Interviewer: The target is an archaeal ADP-ribose pyrophosphatase.

Target sequence: MSITRSSHRDGAKAFIQRGSEVLVTRERRSDGSIYYSLPGGGIEPGESTHDAVKRELSEELGCAGTVGNCLGSCSYTHQSIDATTEYELFAVRLHGEPAPDEREGIVGVEWHRPAAVPELMLDPLAEAVRQTTSPAAPK

Starting minibinder: NELSELEEQFEALMEMAIAAEEAAEEASEESDDPEETREAWDRFFDLVEQLQFVEQLIRRKEAQQ

Predicted complex (target, then binder):
């Protein structure tokens, strides 16, 4: 019998800019709650982070994309359950218009300035978005 | 009564996350299907993320009043 360790997930999120705004996903869970995030999700075993981002763009938005540099990261740990999720944020140029996939729980997309992302976004992710676009040069 | 509703959501999500973790651990040890095990862990981490979000909303509402 081995001792169970705390649970950990690695993931990647897409930071997609249009002018001074970043794309956020509007998401609905099965309990009807609405929240906002960035496109992306967990990295599969044996998958590179760039390939994970490309896969998630296809699944969540029906789009291909060019994945560039890592722009930042965030992590969060839930004390009661002892679980940690870590995300890296990557610059992404979408090819085409996003078509949110409701089977993935994505009910829409919105464009927001990084300093004004929706309040219904996890605080660590919102902070990473704000830090990522501060002083950044246009590409 | 938004705070009360959020607190009910928190408790329900906590129960679901605990059950999902137990199911994922059981699948890791007993399932012959690696996709089943992966999906079980994905469900667990999705619930944990929801739980953290609801906890954030609770703290925000408490700070407002």

Designer: Every structure here is predicted, and every effect is computed from the modelled interface rather than measured.

Interviewer: The first trial is F45E, in the binder's second helix. What happens?

Designer: Predicted affinity decreases. F45 lies against the target's strand residues S7, H8 and R9, and with glutamate the binder cannot be placed reliably. A possible charge pairing with R9 seems a poor substitute for the ring's broad surface.

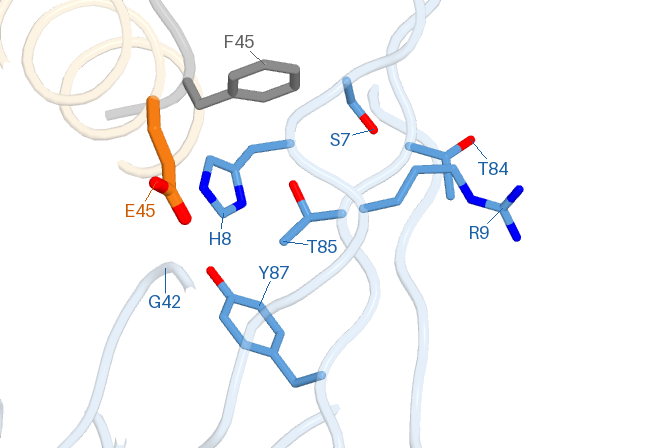
F45E, old side chain gray and new orange, with target residues including S7, H8 and R9 in blue. In every panel, a dashed line is a polar contact in that particular model; the text follows the consensus of the predictions, so the two can differ.

Interviewer: What about Q56Y, farther along that helix?

Designer: Predicted affinity decreases sharply. Q56 hydrogen bonds to the target's backbone at M121 and D123, and to the D123 side chain. The variant has no dependable pose, probably because a bulky tyrosine cannot reproduce the amide's bonding geometry.

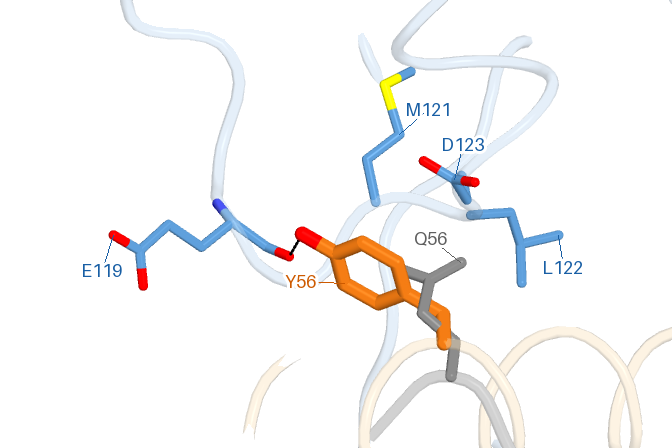
Q56Y with target residues E119, M121, L122 and D123.

Interviewer: And F53S, one turn earlier?

Designer: There is a large decrease in predicted affinity. F53 rests on a hydrophobic patch formed by target Y35, L120, M121 and L122. Small, polar serine presumably leaves it uncovered, and the binder's placement becomes uncertain.

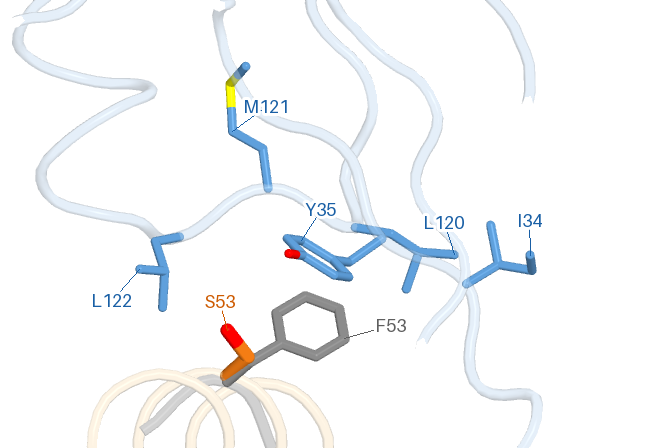
F53S laid onto the earlier pose, with target Y35, L120, M121 and L122.

Interviewer: How does L57A fare?

Designer: Predicted affinity is about unchanged. L57 only grazes target L120, and alanine makes no lasting contact, so this side chain appears dispensable. Contacts appear elsewhere, including binder E21 with target S7, without a net benefit. The starting design remains the baseline.

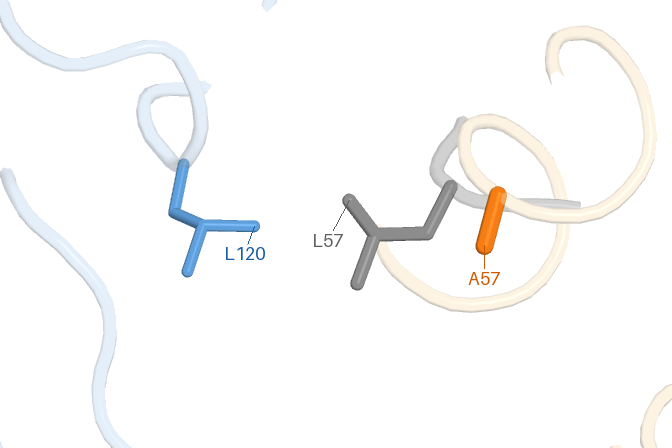
L57A with target L120.

Interviewer: What does R38W do, early in the second helix?

Designer: It increases predicted affinity and enters the baseline. Arginine has no stable partner, whereas tryptophan lies against the target's loop residues E44 and P45. Aromatic rings pair well with proline, which may explain the gain. Binder P34 also reaches P45, and binder E49 gains a salt bridge to target R9.

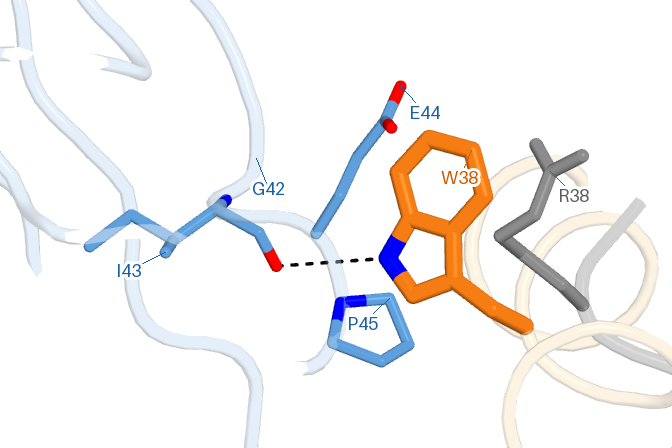
R38W with target G42, I43, E44 and P45.

Interviewer: On that baseline, what follows from E55G?

Designer: Predicted affinity decreases steeply. E55 hydrogen bonds to target H78, and with glycine no convincing pose emerges. Glycine both removes the side chain and tends to loosen helices, so the lost bond may not be the whole cause.

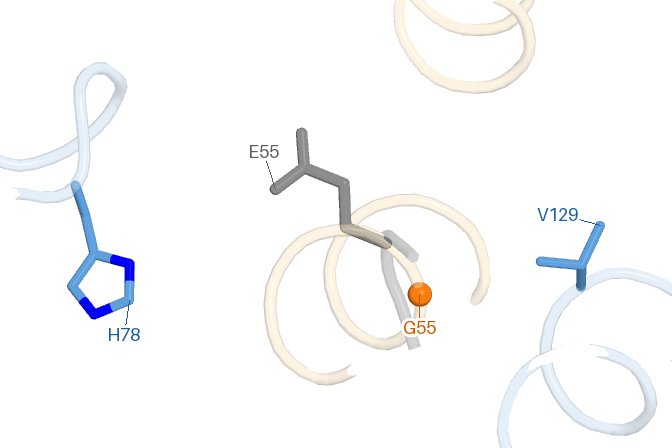
E55G with target H78 and V129.

Interviewer: How about E25V+F45Y+E55V?

Designer: Together they greatly decrease predicted affinity, leaving the pose unresolved. Valines cannot keep the salt bridge from first-helix E25 to target R5, or E55's bond to target H78. Tyrosine adds a hydroxyl where F45 meets the target's strand. The blame cannot be divided among them.

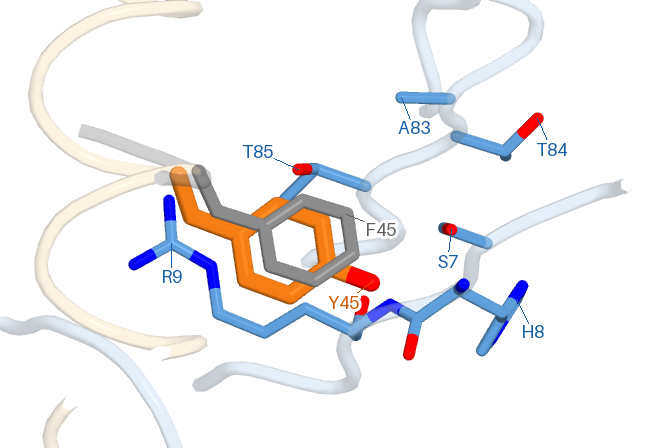
F45Y laid onto the earlier pose, with target S7, H8, R9 and A83.

Interviewer: And Q50M+Q52K, in the middle of the second helix?

Designer: Predicted affinity decreases a great deal. Q50 touches target R29, while Q52 sits against target Y76, H78 and L122. The variant finds no reliable placement. Losing polarity at 50 or partly burying a charge at 52 could be responsible.

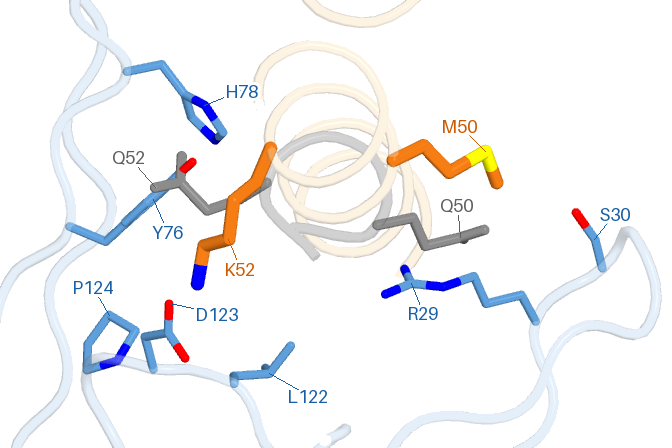
Q50M+Q52K with target R29, Y76, H78 and L122.

Interviewer: What is the result of W41L?

Designer: A large decrease in predicted affinity. W41 only brushes target S7, and leucine holds no contact, so direct interactions do not explain the size. The binder shifts and its P34 leaves target P45, suggesting that tryptophan helps position this end of the helix.

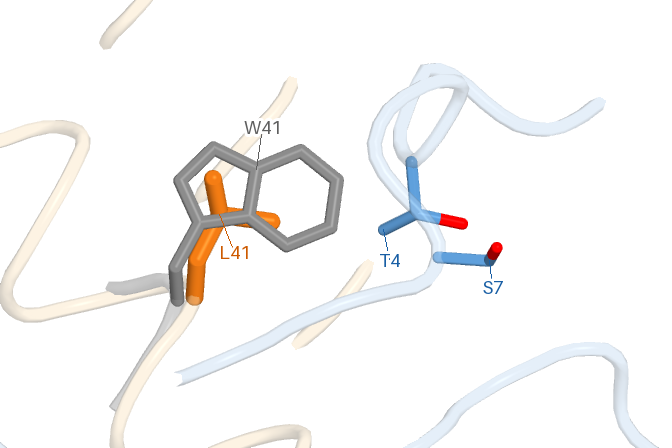
W41L with target T4 and S7.

Interviewer: What comes of W38R+Q50E+K61R?

Designer: Predicted affinity holds roughly level, so the baseline stays. R38 still touches target E44 but loses P45 and approaches the like-charged target R55. E50 gains hydrogen bonds to target S30, while R61 has no steady partner. The new bonds may offset giving up tryptophan.

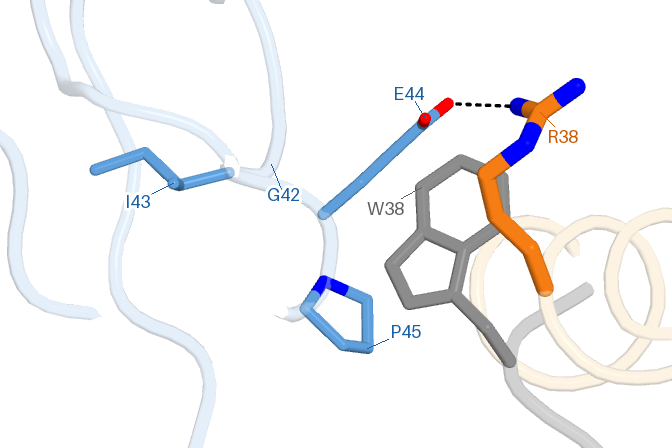
W38R with target G42, I43, E44 and P45.

Interviewer: And A12R+Q50R, one mutation in each helix?

Designer: Predicted affinity increases, and both are carried forward. R50 stays against target R29 despite their like charges and adds a salt bridge to target D31, though binder E49 loses its hydrogen bond to target Y76. Position 12 makes no lasting contact either way, so R50 is the likelier contributor, but it is not tested alone.

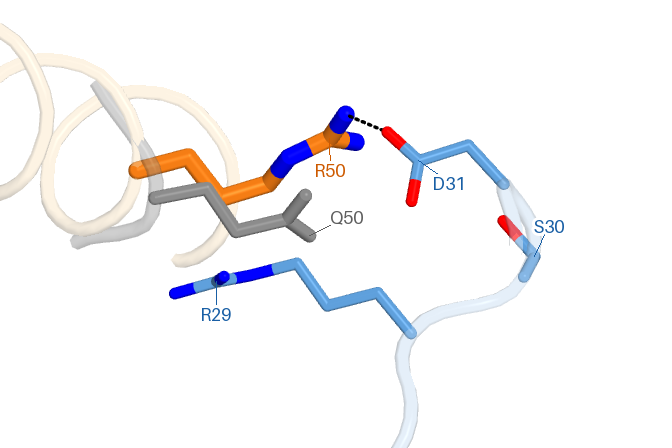
Q50R with target R29, S30 and D31.

Interviewer: What does R50F then do?

Designer: It sharply decreases predicted affinity, and the pose becomes doubtful. Phenylalanine cannot replace the salt bridge to target D31. This charged patch seems to suit polar partners such as glutamine, glutamate and arginine.

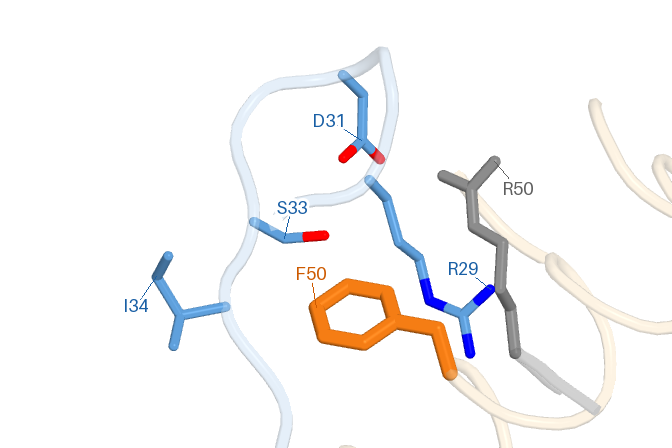
R50F with target R29, D31, S33 and I34.

Interviewer: How does P34I+Q56K turn out?

Designer: Predicted affinity decreases heavily, with no trustworthy placement. The mutations replace the proline touching target P45 and the glutamine bonded to target M121 and D123. Lysine cannot accept hydrogen bonds as an amide does, and a need for that amide would fit Q56Y too, but P34I may contribute.

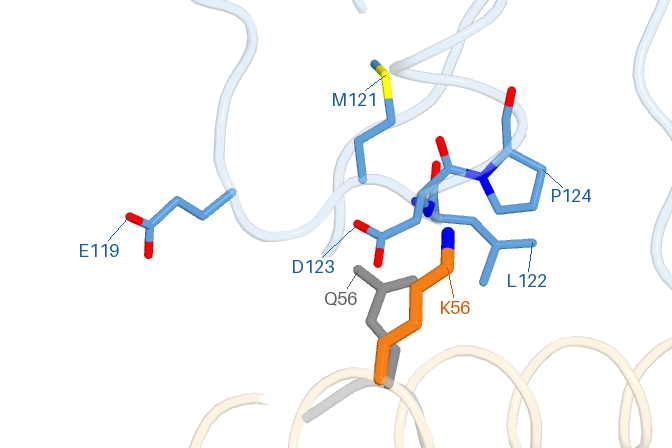
Q56K laid onto the earlier pose, with target M121, L122 and D123.

Interviewer: What about F45W?

Designer: Predicted affinity decreases. Tryptophan keeps the contacts with target S7, H8 and R9 and extends to A83 and T84. However, binder E49 loses target Y76, and binder E55 loses its bond to target H78. The larger ring may nudge the helix out of its preferred fit.

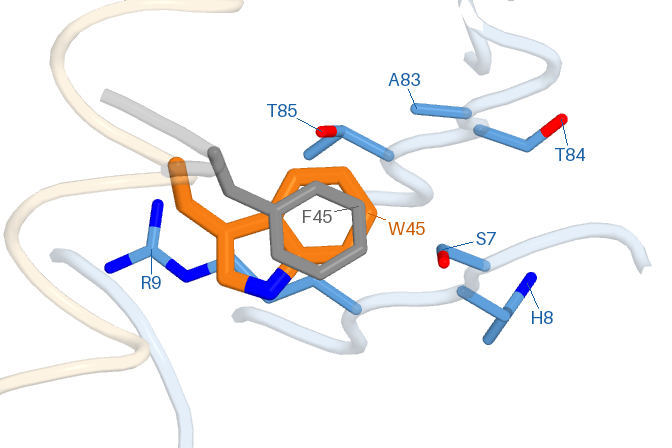
F45W with target S7, H8, R9, A83 and T84.

Interviewer: And E25F+F53I+E55G?

Designer: The decrease in predicted affinity is large, and no clear pose remains. The glutamates that engage target R5 and H78 are gone, as is the ring on the patch around target Y35. E55G is already very costly alone on an earlier baseline, so this says little about the other two.

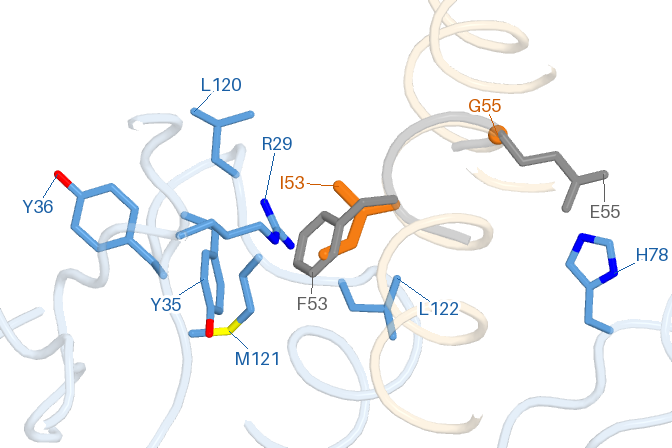
F53I+E55G laid onto the earlier pose, with target Y35, H78, L120 and L122.

Interviewer: What happens with F10Y+D42E?

Designer: Predicted affinity hardly moves, and neither is kept. E42 preserves aspartate's salt bridge to target R9. Y10 hydrogen bonds to target H78, which F10 only skims, but binder E55 loses its own bond there, so the changes may cancel.

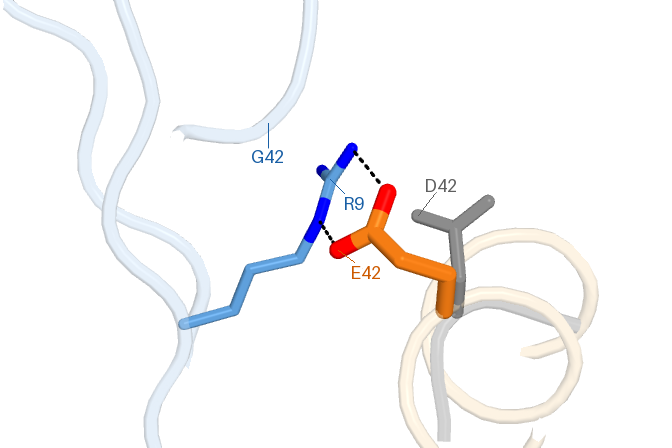
D42E with target R9 and G42.

Interviewer: How about W38T+W41N+E55N?

Designer: This combination decreases predicted affinity. The binder adopts a different pose: T38 lacks tryptophan's hold on target E44 and P45, N41 meets target T66 and R93, and N55 bonds to the target's backbone at R130 and Q131 instead of H78. These contacts reflect relocation, which no single mutation can be blamed for.

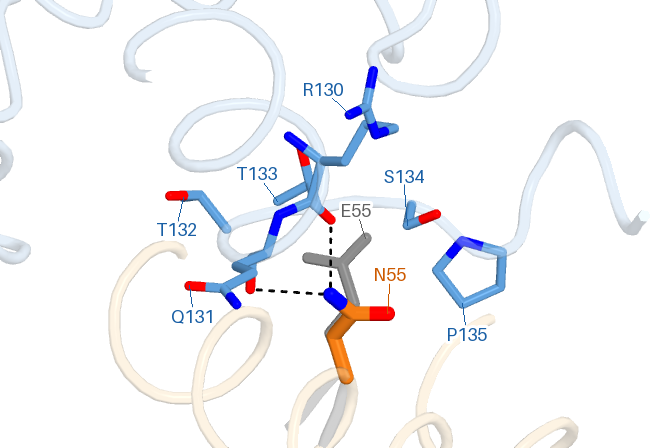
E55N, with the old binder laid onto the new pose, beside target R130, Q131, T133 and S134.

Interviewer: What is the effect of E25R+F53W?

Designer: Predicted affinity decreases. R25 bonds to target S7 but turns the salt bridge with target R5 into a like-charge encounter. W53 retains the hydrophobic patch and reaches target R29, while binder R50 loses its bridge to target D31. Repulsion, crowding or both could account for it.

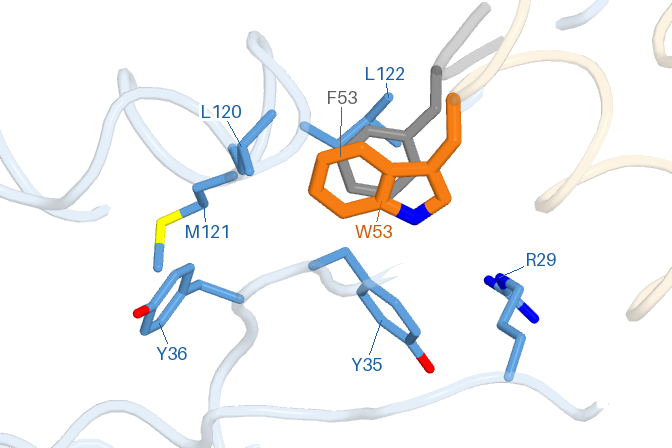
F53W with target R29, Y35, L120, M121 and L122.

Interviewer: And Q9R+V48A+K61R?

Designer: Predicted affinity increases, so all three join the baseline. Binder position 9, previously without a steady partner, forms a salt bridge to target D31. A48 keeps target H78 but gives up valine's contacts with I81 and A83, and binder Q52 takes over from E55 in bonding to H78. R61 remains unengaged. The new charge pair or extra room near H78 may help, but neither is isolated.

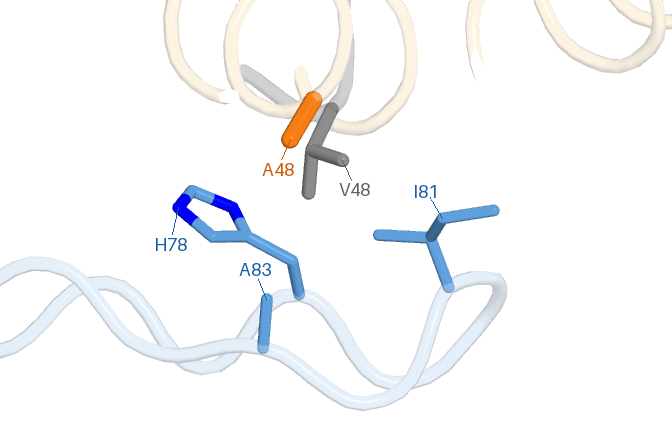
V48A with target H78, I81 and A83.

Interviewer: Which design is best overall?

Designer: The one carrying Q9R+A12R+R38W+V48A+Q50R+K61R. Its predicted affinity is far above the start's, though the modelled interface is only moderately confident.

Final sequence: NELSELEERFERLMEMAIAAEEAAEEASEESDDPEETWEAWDRFFDLAERLQFVEQLIRRREAQQ

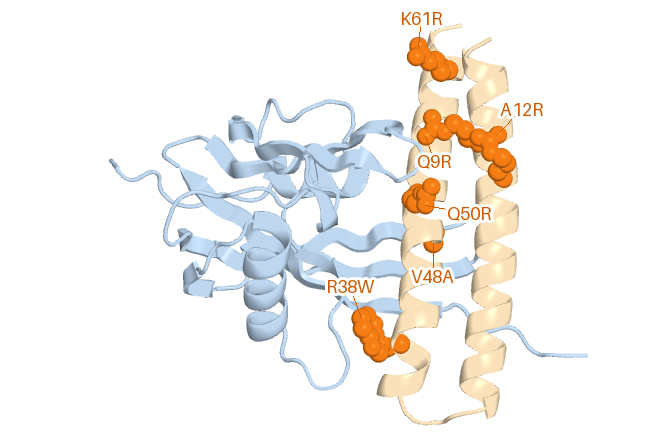
The final complex, target pale blue and binder pale orange, with side chains that differ from the start as orange spheres.

Interviewer: What does this target want from a binder?

Designer: The predictions favor an interface carried mainly by the second helix. Binder F53 covers the patch of target Y35 and L120 to L122, F45 lies along target S7 to R9, and W38 meets target E44 and P45. Glutamine at 56 supplies hydrogen bonds to target M121 and D123.

Around these, they favor matched charges and polar side chains: binder D42 and E49 facing target R9, binder R9 reaching target D31, and a polar residue at 50 beside target R29. In the final model, binder Q52 bonds to target H78 and E55 to target S80, with alanine sufficient at 48.

They disfavor trading the ring at 45 or 53 for a polar side chain, enlarging F45, replacing Q56, and putting phenylalanine at 50 or glycine at 55. They also favor keeping W41, despite how little of the target it touches.